Shaping a nanobody against a Chryseobacterium DUF6876 protein

A methionine stands out on a loop of the DUF6876 domain-containing protein from Chryseobacterium, offering a flexible, oily side chain among polar neighbours. That loop, the strand after it and a second loop bearing a tyrosine and a proline form the site for this nanobody. Every structure and effect on binding described here is computed rather than measured.

Target sequence: MISNKHTKIKNSANDLYDIYTFPDKLYEYKEGHKMTEGINNIAVYENCFWLLDLILNQQDYPGLDCEVQNWELQKIENGLFDLSCSRENKMIIHEVKGLQTGFYFDDFTIMKKGNIFCLPIEKELY

Starting nanobody: QVQLQESGGGLVQAGGSLRLSCTTSGFTLSDYNSSWFRQAPGEEREFVGAIEASGDITDYADSVKGRFTISRDNAKNTFYLQMNSLKTEDTAVYYCARLDSEYGGGVSWVWGQGTQVTVSS

Computed backbone of the complex, before any changes:
Amino acid sequence: MISNKHTKIKNSANDLYDIYTFPDKLYEYKEGHKMTEGINNIAVYENCFWLLDLILNQQDYPGLDCEVQNWELQKIENGLFDLSCSRENKMIIHEVKGLQTGFYFDDFTIMKKGNIFCLPIEKELY
Amino acid sequence: QVQLQESGGGLVQAGGSLRLSCTTSGFTLSDYNSSWFRQAPGEEREFVGAIEASGDITDYADSVKGRFTISRDNAKNTFYLQMNSLKTEDTAVYYCARLDSEYGGGVSWVWGQGTQVTVSS
């Protein structure tokens, strides 16, 4: 078996938490938003509700009036992350750089569809 | 200093075509995504489309997809919006913009002054 260095496995939060569940009920959050059970689980277990709050705080900026937003938190170095939002074709339309956080994983992707936070595996449900 | 300046706006008949230009200075155009927005009277400024820094990937709002095309000429520090099959709903002030990627709290856009496009029936 050959390890391929350029395909080094990132320690992605989605590899652990992007598990499809079938709850009919969404959890209430702030500012009229809701979240799936999957989002609630990682927010609780990884102490990352601050990420949801940060995303909500960005919503008045230009370019974020789209229905579907893909938010990626990506480690730059230990304790330092960038957050970006893209449309479905991966064109970045918004960035928040230089976030200081102890988030454990190398990256994490959340979707925002209208007023619902969900995981990428859940994108067709909402 | 960073500057963007739109040109090419005007009055055009529905079904017609118009090409907008955004001339830039004070930065290397190929280092940034280049974007177009528009604002109709009484409306919020809305995204129209963008082209990635590399020039390979474009994205468009659903309302203009298939009718509008963004292109870029890095040697001229200029990017363009080709507008075809214009509708009266396309009437707006058009802005070119660049996302500021500086560290620090929050995001800022650098905007041009805007150019009026009016589509008559």
């Amino acid at each position: 078996m050959i390890s391929n260095k350029h395909t080094k496995i990132k320690n992605s939060a989605n590899d652990l938490y992007d598990i499809y569940t079938f709850p009919d009920k969404l959890y209430e959050y702030k500012e009229g938003h809701k979240m799936t059970e999957g989002i609630n689980n990682i927010a609780v277990y990884e102490n990352c509700f601050w990420l949801l709050d940060l995303i909500l705080n960005q919503q008045d900026y230009p370019g974020l009036d789209c229905e579907v937003q893909n938010w990626e938190l990506q480690k730059i170095e230990n304790g330092l992350f960038d957050l970006s939002c893209s449309r479905e074709n991966k064109m970045i339309i918004h960035e928040v750089k230089g976030l200081q956080t102890g988030f454990y994983f190398d990256d994490f992707t959340i979707m925002k569809k209208g007023n619902i936070f969900c995981l990428p595996i859940e994108k067709e449900l909402y | 200093q960073v500057q963007l300046q739109e040109s090419g706006g005007g009055l055009v008949q529905a079904g017609g075509s118009l090409r907008l230009s955004c001339t830039t200075s004070g930065f290397t155009l190929s280092d940034y995504n280049s974007s177009w927005f528009r604002q109709a009277p009484g409306e919020e400024r809305e995204f129209v489309g963008a082209i990635e820094a590399s020039g390979d990937i474009t994205d468009y709002a659903d309302s203009v997809k298939g009718r509008f095309t963004i292109s870029r000429d890095n040697a001229k520090n200029t990017f363009y919006l080709q507008m075809n099959s214009l509708k009266t709903e396309d009437t707006a002030v058009y802005y070119c913009a660049r996302l500021d990627s500086e560290y620090g709290g929050g995001v800022s856009w650098v905007w041009g002054q805007g150019t009026q496009v009016t589509v008559s029936s």

Residues are numbered sequentially along each chain, not by an antibody scheme. All substitutions are in the nanobody, and each design is made from and compared with the template, the best design so far.

What do I57Q and S101H do to the starting nanobody? Prediction: they are expected to reduce affinity greatly. In the template, Ile57 of CDR2 rests against the target's Met91, and Ser101 of CDR3 against its Lys97. The variant cannot be placed reliably, so its contacts are unknown. Polar glutamine may suit methionine poorly, or histidine may crowd the lysine.

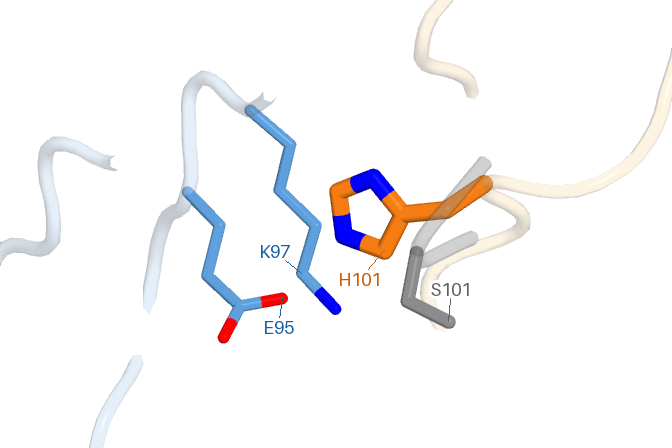
S101H, laid onto the template's pose near target Glu95 and Lys97, with the old side chain gray, the new one orange and target residues blue. Here and below, any dashes link polar atoms that lie close in one sampled model; the text counts only contacts that most of the models share.

How do Y103Q and W109A, both in CDR3, fare? Prediction: a large drop in affinity is expected. Tyr103 lies against the target's Lys97 and Gly98, while Trp109 touches its Pro62 and hydrogen-bonds to that residue's backbone. No dependable complex emerges, plausibly because two broad aromatic surfaces disappear at once.

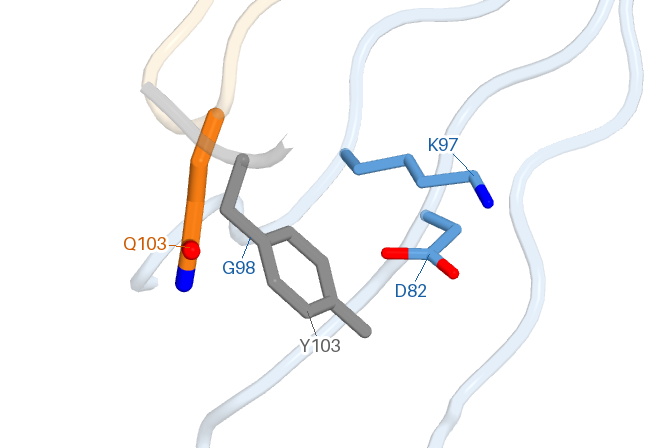
Y103Q with target Asp82, Lys97 and Gly98.

What follows from V107S alone? Prediction: it is expected to enhance affinity, and this design becomes the template. Val107 in CDR3 contacts the target's Tyr61 and His94, whereas serine only grazes Tyr61. Nanobody Trp109 shifts its packing from target Pro62 to Ile93, and Ile57 loses touch with target Met91. The contacts do not clearly explain the gain, though a small polar residue may let CDR3 settle along the target strand.

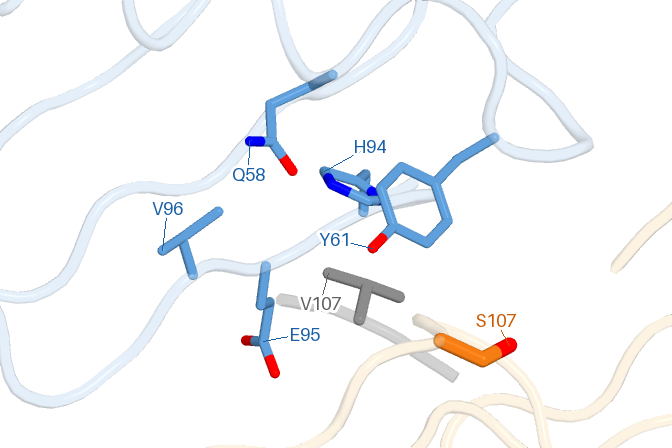
V107S with target Gln58, Tyr61, His94, Glu95 and Val96.

What happens with E52N and S101G? Prediction: affinity is expected to rise, and both are carried forward. Asn52 in CDR2 meets the target's Met91 as glutamate did, and nearby Ile57 regains its contact with that methionine. Ser101, which in this template hydrogen-bonds to target Glu95 and touches Lys97, becomes a glycine that hardly reaches either. A shorter residue at 52 may fit better around the methionine, but the two effects cannot be separated.

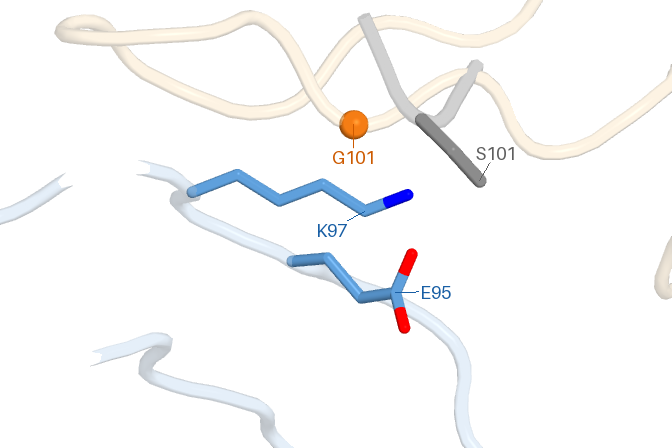
S101G beside target Glu95 and Lys97.

How does CDR3 take G105V with S107R? Prediction: the pair is expected to reduce affinity, so the template stays. By now Ser107 lies against the target's His94 and Glu95, sharing a backbone-to-backbone hydrogen bond with the latter. Arginine only brushes Tyr61 and Glu95. Gly105 skims target Val96, while valine finds no lasting partner. Losing the backbone bond is a likely cost.

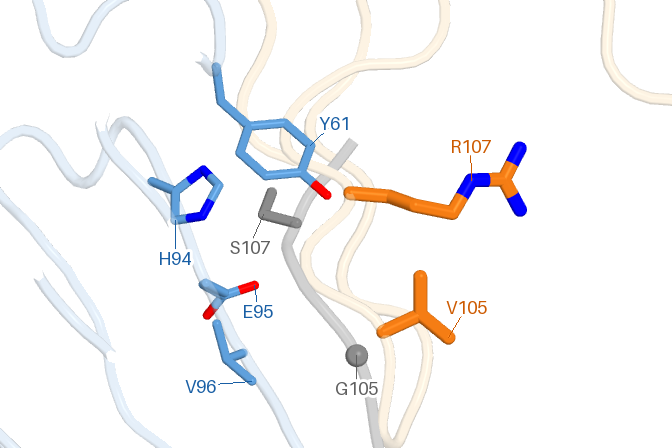
S107R and G105V with target Tyr61, His94, Glu95 and Val96.

What is the effect of G101I with E102D? Prediction: much weaker binding is expected. Both CDR3 positions make only glancing contact in the template, Gly101 with target Glu95 and Lys97, and Glu102 with those two and Val96. The variant has no trustworthy placement. Such light contacts explain little, although branched isoleucine might disturb the loop's shape.

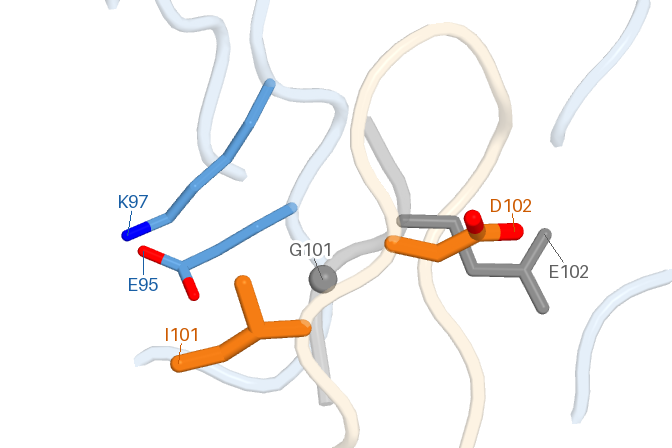
G101I and E102D near target Glu95 and Lys97.

What about two arginines, G105R and G106R? Prediction: they are expected to reduce affinity sharply. Gly105 sits at the edge of target Val96, and Gly106 lightly touches Gln58, Tyr61, Glu95 and Val96. With the arginines, the modelled binding arrangement is uncertain. Two long, like-charged side chains may be too much for a turn so near the target.

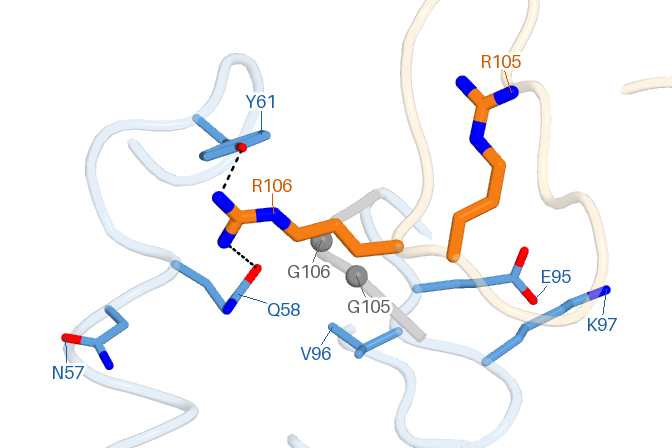
G105R and G106R with target Gln58, Tyr61, Glu95, Val96 and Lys97.

Where do G106T and S107N lead? Prediction: enhanced affinity is expected, and both enter the template. Thr106 settles against the target's Tyr61, which glycine only grazed. Asn107 keeps the packing and backbone bond with target Glu95, though not the His94 contact. Elsewhere in CDR3, Gly105 gains a backbone-to-backbone bond with target Lys97, and Ser108 reaches Tyr61. Together the substitutions seem to align the loop more fully with the target strand.

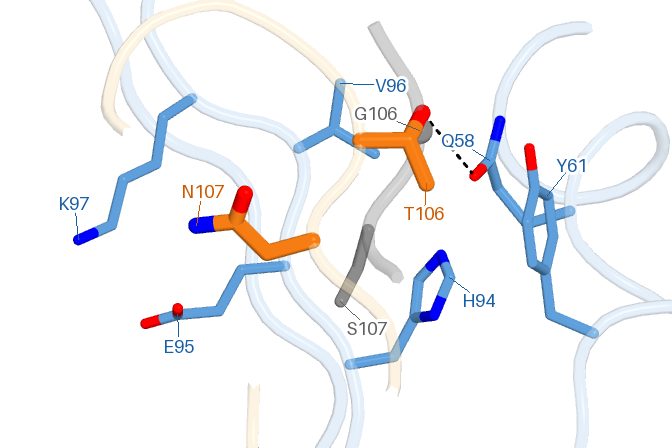
G106T and S107N with target Tyr61, His94, Glu95, Val96 and Lys97.

How do L99H and T106V compare with this template? Prediction: affinity is expected to fall steeply. Leu99 in CDR3 contacts target Glu95, and Thr106 contacts Tyr61, but the variant's contacts cannot be assigned with confidence. Valine resembles threonine in shape, so the missing hydroxyl or the polar ring at 99 could be responsible.

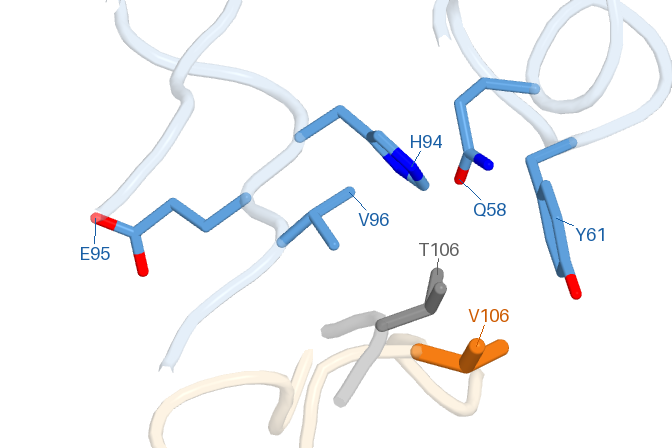
T106V with target Gln58, Tyr61, His94, Glu95 and Val96.

What does W109L do by itself? Prediction: it is expected to reduce affinity greatly. Trp109 lies against the target's Ile93 and hydrogen-bonds to its backbone. Leucine has no side-chain donor and only skims Pro62 and Ile93. Although nanobody Leu99 picks up target His94, the backbone bonds from Gly105 and Asn107 vanish, as does the contact of Thr106 with target Tyr61. The tryptophan therefore appears to anchor much of CDR3.

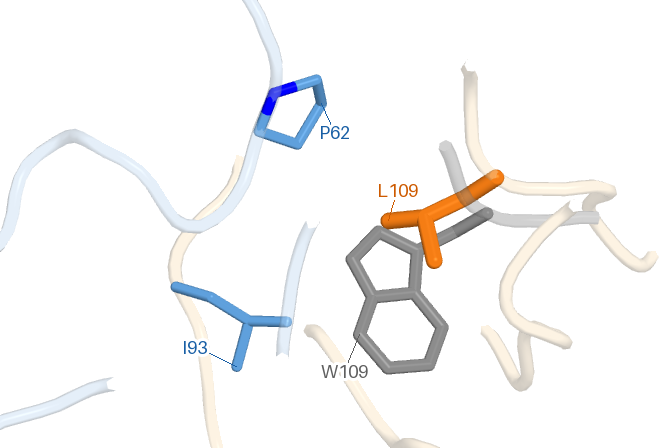
W109L beside target Pro62 and Ile93.

What comes of N52D with G101S? Prediction: the pair is expected to enhance affinity and is carried forward. Asp52 stays against target Met91, and the restored Ser101 hydrogen-bonds to target Lys97, which glycine scarcely reached. Nanobody Leu99 gains contact with target Ile93, while Tyr103 loses its contact with Lys97. The new bond may help, but glycine also featured in an improved design, so serine cannot take sole credit.

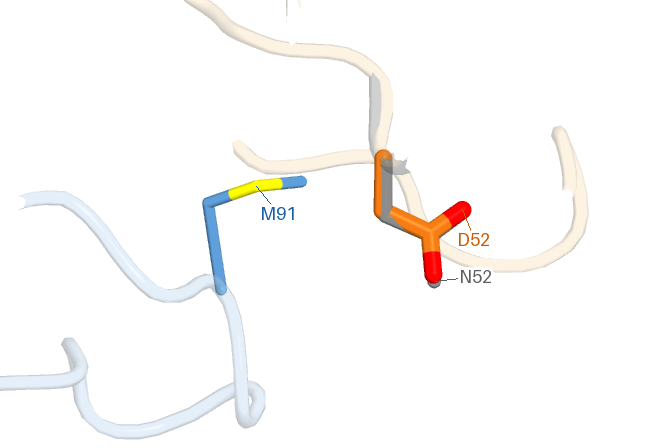
N52D beside target Met91.

How does the design respond to D59W and S108M? Prediction: a large loss of affinity is expected. Asp59 in CDR2 touches the target's Arg87, Asn89 and Met91, forming a salt bridge with the arginine and a hydrogen bond with the asparagine. Ser108 rests on target Tyr61. No reliable complex is obtained. Tryptophan cannot replace the charge pairing, a likely cause, though methionine at 108 may also interfere.

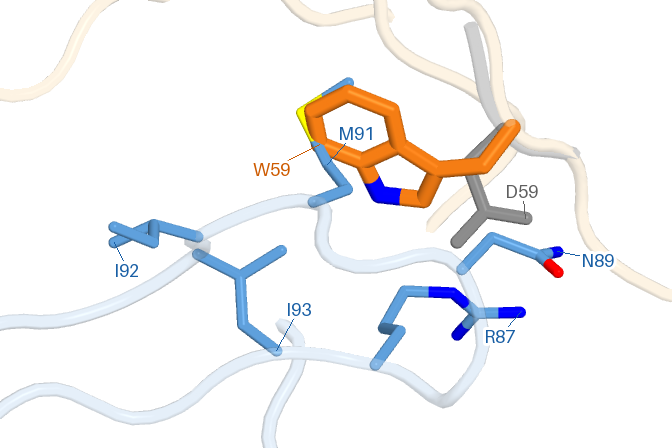
D59W, laid onto the template's pose, with target Arg87, Asn89, Met91, Ile92 and Ile93.

What does T106G change? Prediction: it is expected to reduce affinity, and threonine stays. Glycine trades packing against target Tyr61 for a hydrogen bond from its own backbone to that residue, and Ser108 gains contact with target His94. However, Gly105 loses its bond to target Lys97, and Asn107 loses both its bond and its packing with Glu95. Threonine probably helps hold its neighbours against the strand.

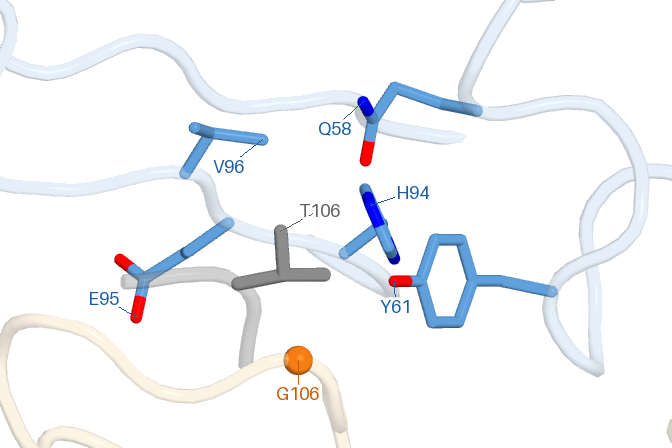
T106G with target Gln58, Tyr61, His94, Glu95 and Val96.

What results from D52Y with Y103R? Prediction: far lower affinity is expected. Asp52 contacts target Met91, and Tyr103 now lies against target Leu80 and Gly98. The variant's position on the target is unresolved. A ring at 52 may crowd the methionine, and arginine may be a poor partner for the leucine.

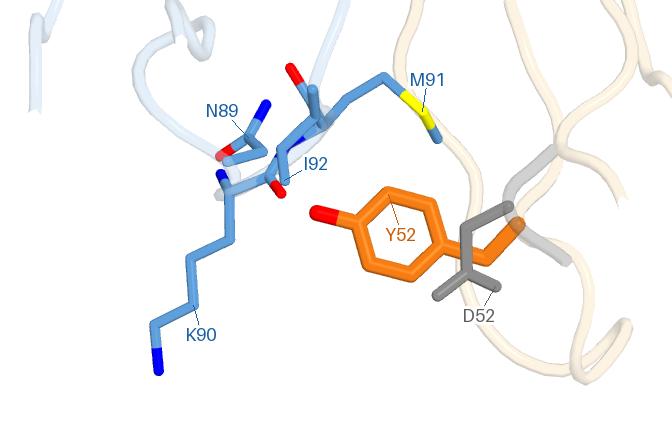
D52Y, laid onto the template's pose, with target Asn89, Lys90, Met91 and Ile92.

How do D52F and I57D fare in CDR2? Prediction: they are expected to reduce affinity severely. Both template residues touch the target's Met91, and the variant yields no convincing arrangement. Phenylalanine often pairs well with methionine but may not fit here, while aspartate at 57 puts a charge in place of a nonpolar contact.

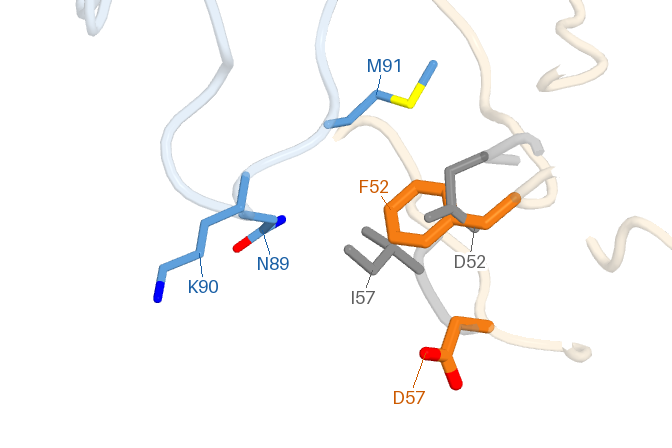
D52F and I57D with target Asn89, Lys90 and Met91.

The best design overall is the template formed by N52D and G101S. It differs from the start by E52D, G106T and V107N, and is predicted to bind far better, with a confidently modelled interface.

Final nanobody: QVQLQESGGGLVQAGGSLRLSCTTSGFTLSDYNSSWFRQAPGEEREFVGAIDASGDITDYADSVKGRFTISRDNAKNTFYLQMNSLKTEDTAVYYCARLDSEYGGTNSWVWGQGTQVTVSS

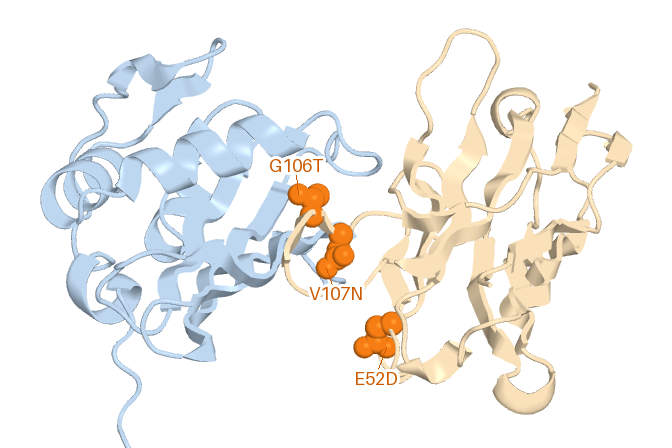
The whole final complex, with the target pale blue, the nanobody pale orange and the side chains that differ from the start as orange spheres.

The predictions favor a CDR3 that runs along the target strand, with the backbones of Gly104 and Gly105 bonding to target Lys97 and that of Asn107 to Glu95. Single substitutions give the firmest guidance: tryptophan over leucine at 109, where it bonds to the backbone of target Ile93, threonine over glycine at 106 beside target Tyr61, and serine over valine at 107, where polar asparagine also serves.

Around the target's Met91, the favored design places Ala50, a short Asp52 and nonpolar Ile57, with acidic Asp59 pairing with target Arg87 and Asn33 bonding to the backbone of target Ile92. Framework aromatics complete the interface, Phe47 and Tyr60 at target Arg87, and Phe37 and Trp111 at target Pro62. With less certainty, since the evidence comes from paired substitutions, the predictions argue against rings at 52, bulky residues at 101 or 105, arginine from 105 to 107, and replacing Ile57, Asp59, Leu99 or Tyr103.